Side-chain replacements in a nanobody against a UspA domain-containing protein

The starting design is a 121-residue nanobody that lies across a helix and a neighbouring strand of its target, a UspA domain-containing protein from an unclassified Micavibrio. All structures and binding effects described here are inferred by computation, and none has been observed experimentally.

Target sequence: MDEIERAEEKLMIKDGGVYLLVVDQSSEFKNALRTAAAYASSHNAHVALLEVIEEPGFQQWGAVEAQMIQEARKKSEEHLWDAAQLLYDIGCPYPSFYIEAGNSQEALLRVLDDDHDVRALVLAASPSSNPLISYFSGKGLSNLKVPLFIIPE

Starting nanobody sequence: QVQLVESGGGLVQAGGSLRLSCAASGFISSVWRMEWYRQAPGKEREGLADIFIRGHGTRYADSVKGRFTISRDNAKNTVYLQMNSLKPEDTAVYYCNVDGFAIGGRNANYWGQGTQVTVSA

Co-folded model of the target and the binder:
Amino acid sequence: MDEIERAEEKLMIKDGGVYLLVVDQSSEFKNALRTAAAYASSHNAHVALLEVIEEPGFQQWGAVEAQMIQEARKKSEEHLWDAAQLLYDIGCPYPSFYIEAGNSQEALLRVLDDDHDVRALVLAASPSSNPLISYFSGKGLSNLKVPLFIIPE
Amino acid sequence: QVQLVESGGGLVQAGGSLRLSCAASGFISSVWRMEWYRQAPGKEREGLADIFIRGHGTRYADSVKGRFTISRDNAKNTVYLQMNSLKPEDTAVYYCNVDGFAIGGRNANYWGQGTQVTVSA
């Protein structure tokens, strides 16, 4: 087995599963990413990144709505690309990606229901309240079926 | 969808060189990484090299490091594999693979049809 294939197998498919990190624009995200990658590596797992793109609420204004959708998708792809580059630069496994549209809470729950390899959920703590943190600290606690790591700056 | 077309394979004597190309089309903006793999008859597919399309960085398998070089031409949406000092063991079908973003699930992988490389003793 050559090194690329073995490295990718070790990095992408590991018996320790997946650490799912929700991408956001907070200053805490880069530290959360590094921390998630370190934890995943110590448990023979890898990182998956979830980016949720906001669905437009305006269904009727074609050209403006289309431009807003295109800009949101471009921004989401840039975030994921930047994260992959950061992990590459520090020698970590390639992440896998989820791009979902719509509500962040519903998208996250859908991914957790669909991906049985997820062993942990990772969220960056922001200076302002993170709705997902509030959700899983309160009424959403019964829907949390894996450990939740909240990573401060 | 992303479509991939490999080219540049052929018959070459041991010690020779070939340059493979992998041209991508379709949703090009969604592609962030391209990879080269090969599969010899009766063997498992093995990864050889990868390159970031939207950044920097290359990785190589030890079996080809120093002999093969991956490079890109983003204007042509094409990635190359320069293969030098070829050995009969390098005989295989060579495939490119890309990682692209897809909405509603995990990132997508797209494979080309492959190009045959035969290295004669």

Residues are numbered sequentially along each chain rather than by an antibody scheme, and target residues are always identified as such. In CDR1, W32 rests on target W81, A84, Y94 and F97. CDR2 gathers around target Y88 and Y94 through D50, F52 and R59. CDR3 follows the target strand from F97 to E100, making backbone hydrogen bonds, while F101 reaches between strand and helix. Each variant is built from and compared with the reference, the best design up to that point.

Here the replacements E46D, D50N and F101L sharply lower predicted binding, and no reliable pose remains. Framework residue E46 has no lasting target contact in the reference, whereas D50 packs against and hydrogen-bonds to target Y94, and F101 covers target E77, L80, F97 and I99. Asparagine removes a charge and leucine an aromatic ring, so either interface change could be responsible.

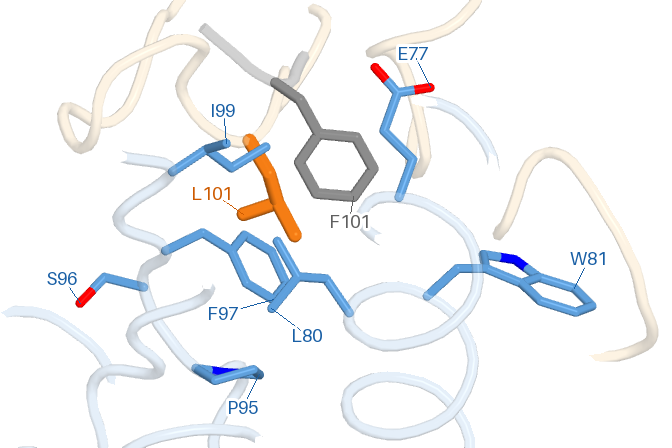
F101L, overlaid on the reference pose near target E77, L80, F97 and I99, with the old side chain gray, the new one orange and target residues blue. Dashes in these pictures mark polar contacts in a single prediction; some don't hold up in repeat predictions, and the text doesn't count them.

F101V and G105K, when placed in the reference, unfavorably shift modelled binding, and the pose becomes uncertain. Valine offers much less surface than phenylalanine to the patch around target L80 and F97. Lysine adds a long side chain at G105, whose backbone hydrogen-bonds to target E100. Lost packing and a constrained loop are both plausible causes.

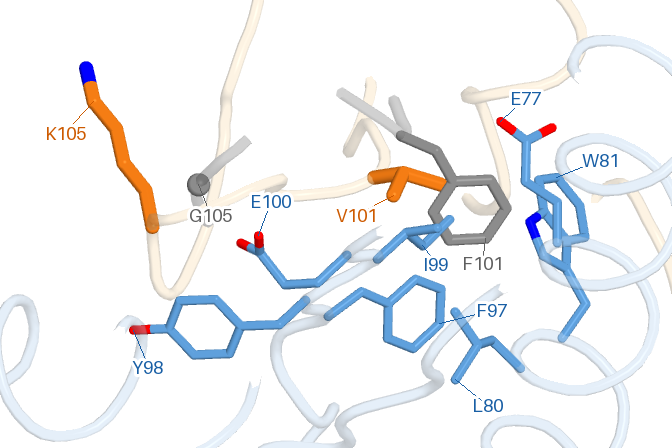
F101V and G105K near target L80, F97, I99 and E100.

If A49M and D50I are made, the nanobody is expected to bind much worse, with no dependable placement on the target. Framework residue A49 makes no persistent target contact, though methionine might crowd its own neighbours. Isoleucine at position 50 cannot reproduce the side-chain hydrogen bonding that aspartate offers target Y94.

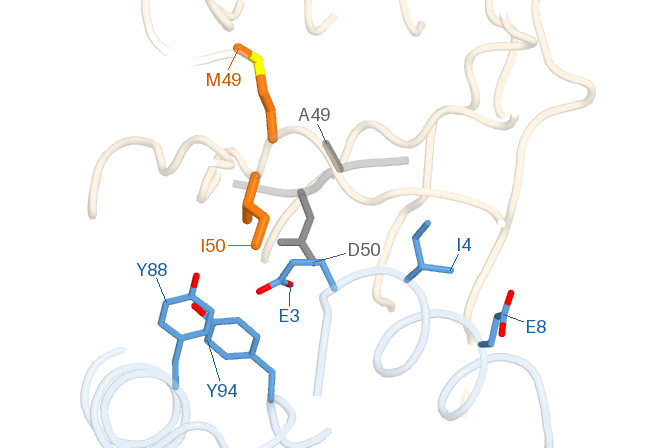
A49M and D50I near target Y88 and Y94.

Here D50S alone greatly lowers predicted binding and leaves the pose unresolved. Serine can still form hydrogen bonds, but it is shorter and uncharged. Polarity is evidently not enough beside target Y94, and this CDR2 position probably needs the reach and charge of aspartate together.

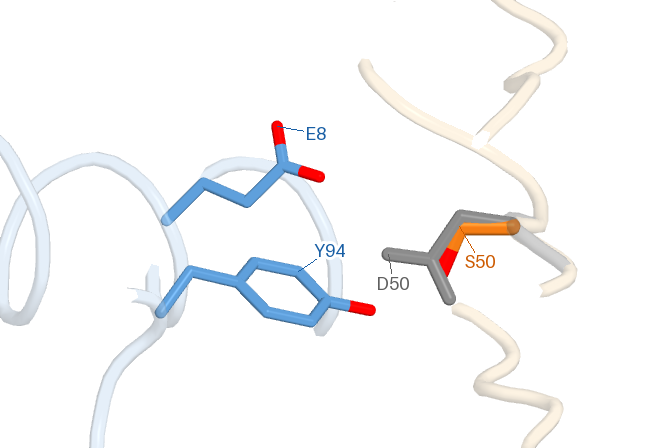
D50S, overlaid on the reference pose near target E8 and Y94.

R106H, when placed in the reference, shifts computed binding very unfavorably, and no convincing complex emerges. In CDR3, R106 lies against target Y98, hydrogen-bonds to it and forms a salt bridge with target D115. Histidine is shorter and mostly neutral, so it probably cannot both cover the ring and pair with the acid.

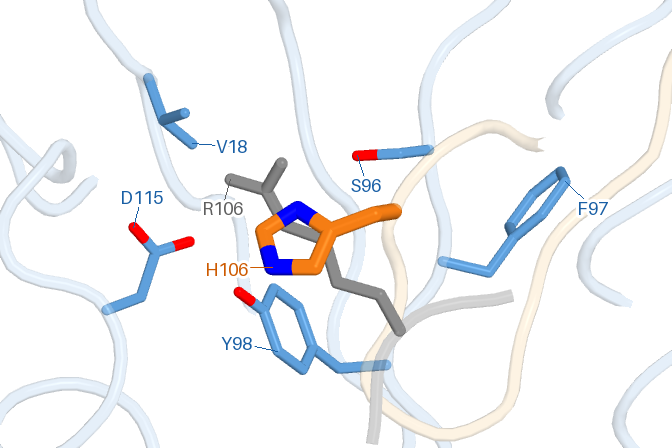
R106H near target Y98 and D115.

If S30G, E46K and D50S are made, the nanobody is predicted to bind much worse and lacks a reliable pose. S30 in CDR1 only grazes target E77, and the charge reversal at framework position 46 affects no stable target contact. D50S is damaging by itself, so the result says little about its companions except that they do not rescue it.

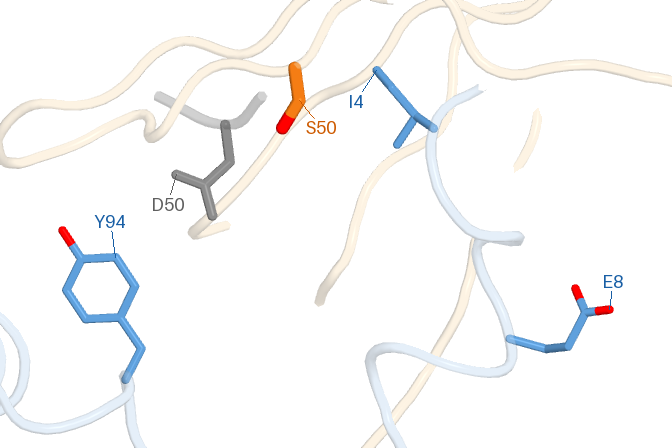
D50S near target I4, E8 and Y94.

Here F52Y and R54I markedly lower modelled binding, leaving the placement in doubt. In the reference, F52 sits among target A84, Q85, Y88 and Y94, and R54 lies on target W81. The added hydroxyl may fit poorly in that enclosed space, while isoleucine gives up arginine's ability to lay a positive charge against a ring. The two CDR2 effects cannot be separated.

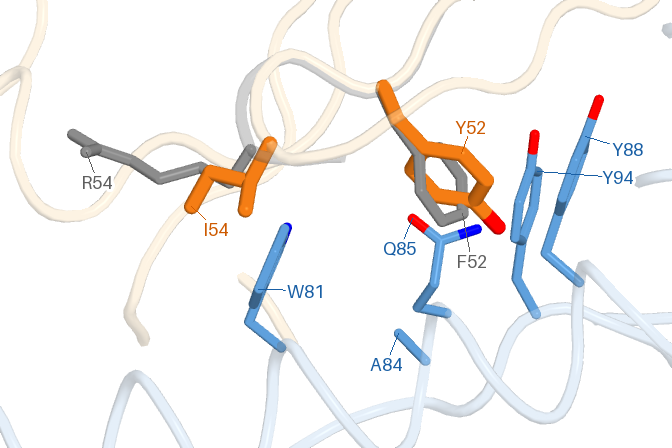
F52Y and R54I, overlaid on the reference pose near target W81, Q85, Y88 and Y94.

F101L and G104T, when placed in the reference, shift predicted binding strongly for the worse, again without a trustworthy pose. Leucine reshapes the contact with target L80, F97 and I99. G104 pairs its backbone with that of target I99, and a branched threonine may resist the conformation this requires.

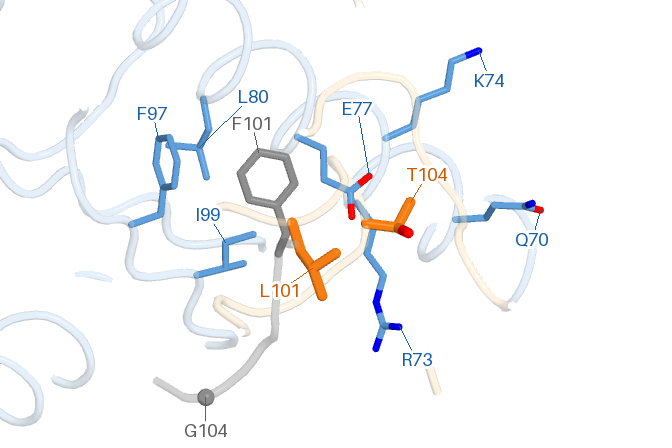
F101L and G104T, overlaid on the reference pose near target R73, L80, F97 and I99.

If F101I, I103E and N109H are made, the nanobody is predicted to bind better. The pose shifts, and I101 packs against target W81, F97 and I99, giving up phenylalanine's contacts with target E77 and L80. Where I103 packed on target R73 and I99, E103 makes a backbone hydrogen bond to target R73, whose positive charge may also suit a nearby acid. H109 meets target K10, whereas N109 had no regular partner.

The rearrangement spreads further. A102 gains a backbone hydrogen bond to target R73, D50 a hydrogen bond to target Y88, and R106 a salt bridge with target E100. Hydrogen bonds from G104, G105 and R106 to target I99, E100 and Y98, respectively, are lost. No single replacement can be credited, and all three pass into the new reference.

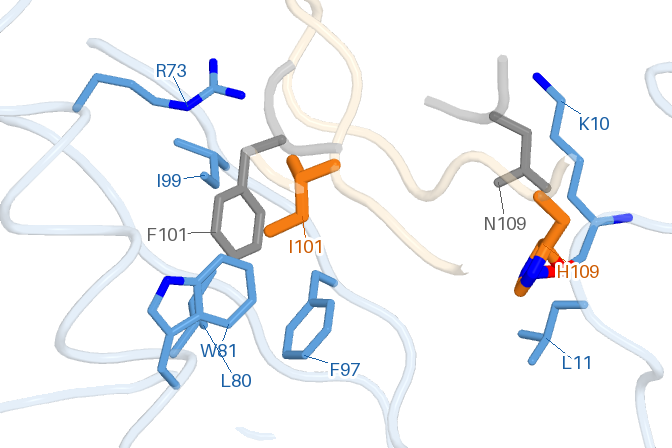
F101I and N109H near target K10, W81, F97 and I99.

Here F52L and H109F raise predicted binding, and both are carried forward. In the shifted pose F52 contacts target A84, Q85 and Y88, whereas L52 lies against target Y88 and Y94, suggesting that a smaller hydrophobic group fits well between the tyrosines. F109 trades histidine's packing on target K10 for glancing contact with target E9, K10 and L11. The contacts point toward leucine as the useful change, but it is not tested alone.

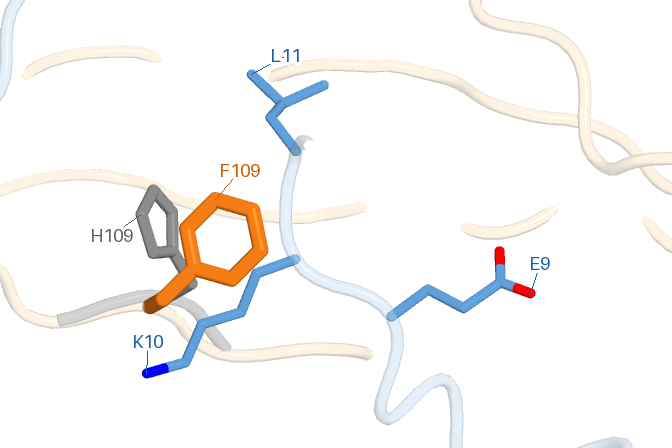
H109F near target E9, K10 and L11.

D50H, G100N and I101Y, when placed in the reference, shift modelled binding very unfavorably and leave no credible pose. D50 by now packs against target Y88 and hydrogen-bonds to it through side chain and backbone, an arrangement a histidine ring may disrupt. G100 lightly touches target F97 and I101 packs on target I99, so enlarging both could crowd CDR3 against the strand.

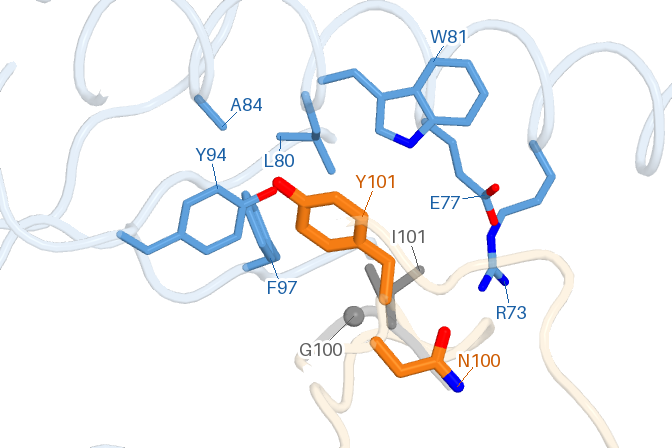
G100N and I101Y, overlaid on the reference pose near target L80, W81 and F97.

If L52F and G105S are made, the nanobody is expected to bind much worse, and its position becomes uncertain. Phenylalanine replaces leucine against target Y88 and Y94, but earlier references accommodate it, so it seems an incomplete explanation. G105 now pairs its backbone with target I99, and even a small side chain may disturb that pairing.

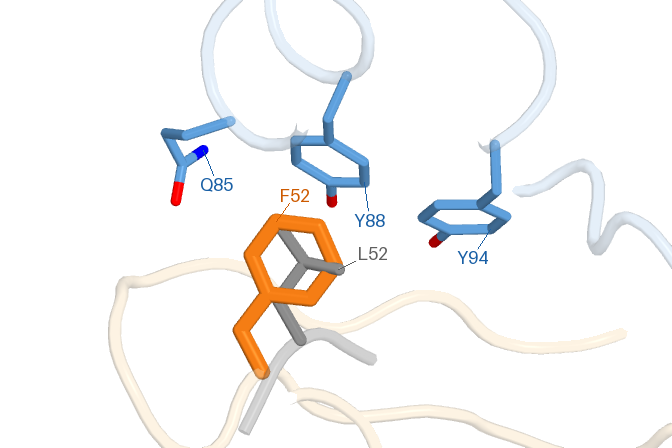
L52F near target Q85, Y88 and Y94.

Here G55Q, R106Y and F109Y steeply lower computed binding, with no well-defined complex. G55 in CDR2 only brushes target Q85, and F109 is similarly peripheral. R106, however, packs on target Y98 and forms salt bridges with target E100 and D114. Tyrosine can replace neither salt bridge, which makes it the likeliest cause and agrees with the histidine result.

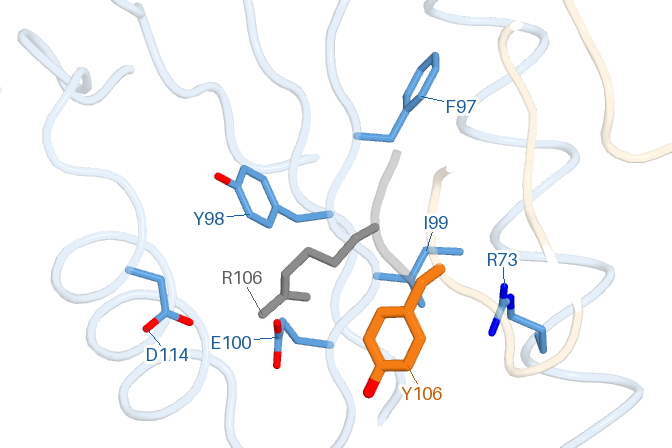
R106Y, overlaid on the reference pose near target Y98, E100 and D114.

F109G, when placed in the reference, favorably shifts predicted binding and is retained. The ring's slight contacts with target E9, K10 and L11 shrink to a faint touch on target E9, while nearby N107 gains a backbone-to-backbone hydrogen bond with target F97. Removing bulk, or adding flexibility, may let CDR3 settle against the strand.

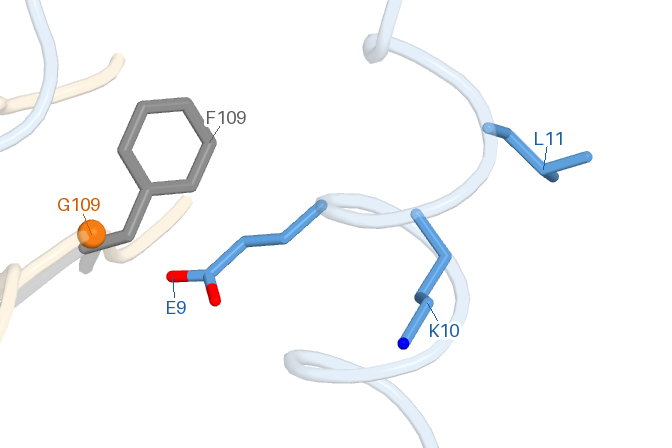
F109G near target E9, K10 and L11.

If I101L is made, the nanobody is predicted to bind much worse. Isoleucine packs against target F97 and I99, but leucine only skims target E77 and I99. W32 gains contact with target Y94 while losing target E77 and L80, and D99 loses its packing on target Y94. Since the two side chains are isomers, shape appears to matter here, both locally and for the seating of CDR1.

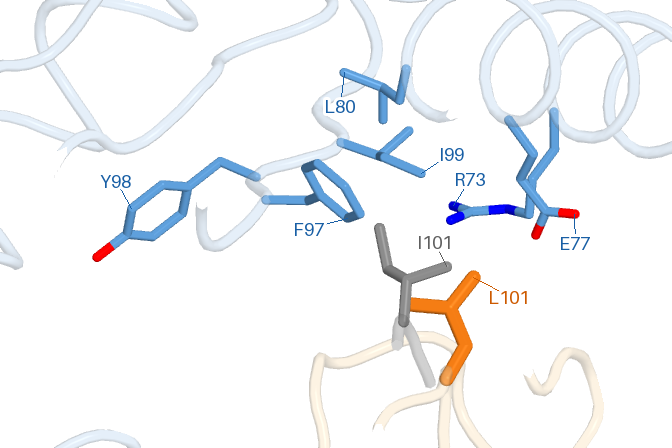
I101L near target E77, L80, F97 and I99.

Here L52A greatly lowers predicted binding, and the pose is no longer reliable. A methyl group cannot span target Y88 and Y94 as leucine does. Both leucine and phenylalanine support a complex, so this position probably needs substantial hydrophobic volume.

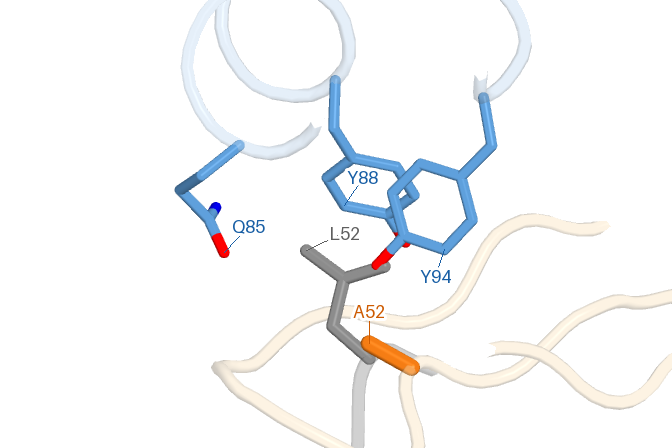
L52A near target Q85, Y88 and Y94.

I51Y, G55N and G104A, when placed in the reference, shift expected binding far for the worse and yield no secure pose. The original residues make only marginal contacts: I51 with target Y88, G55 with target Q85, and G104 with target R73 and I99. These do not explain so large a loss, which may instead reflect altered loop conformations.

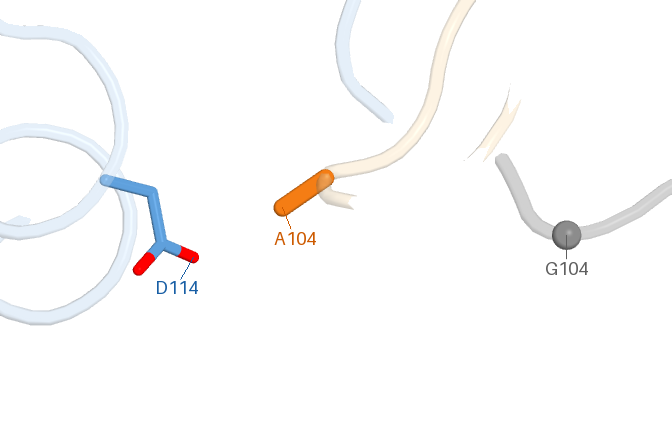
G104A, overlaid on the reference pose near target D114.

The best design overall carries F52L, F101I, I103E and glycine in place of the original N109. It is predicted to bind far better than the starting design, and its interface is modelled with confidence.

Final nanobody sequence: QVQLVESGGGLVQAGGSLRLSCAASGFISSVWRMEWYRQAPGKEREGLADILIRGHGTRYADSVKGRFTISRDNAKNTVYLQMNSLKPEDTAVYYCNVDGIAEGGRNAGYWGQGTQVTVSA

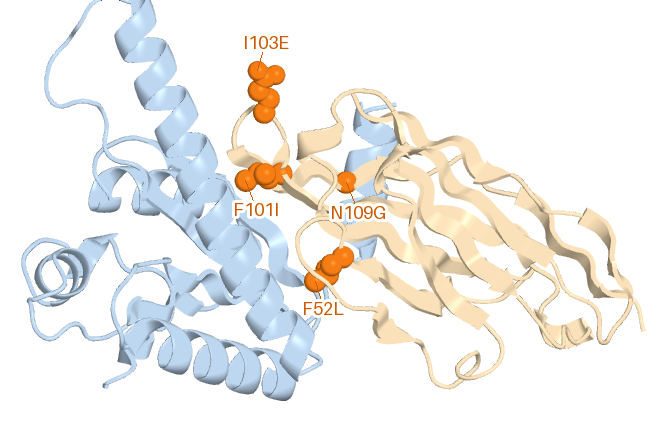
The final complex, with the target pale blue, the nanobody pale orange and side chains that differ from the start as orange spheres.

Against this target, the predictions favor covering its aromatic residues while pairing with its strand. Target Y88 and Y94 are best served by aspartate at nanobody position 50 and a sizeable hydrophobic residue, here leucine, at 52, supported by backbone hydrogen bonds from positions 57 to 59 to target Y88. W32 covers target E77, L80, W81 and F97, although no variant tests it. In CDR3, the predictions favor isoleucine at 101 against target F97 and I99, and arginine at 106 across target Y98, E100 and D114. The backbones of G105 and N107 pair with the strand, those of A102 and E103 hold target R73, and glycine is preferred to phenylalanine at 109.

The changes to avoid, on these predictions, are substituting D50 or R106, shrinking L52 to alanine, and treating leucine as equivalent to isoleucine at 101. Adding side chains at G55, G100, G104 or G105 also looks unfavorable, though more tentatively, because those glycines are only ever replaced alongside other residues.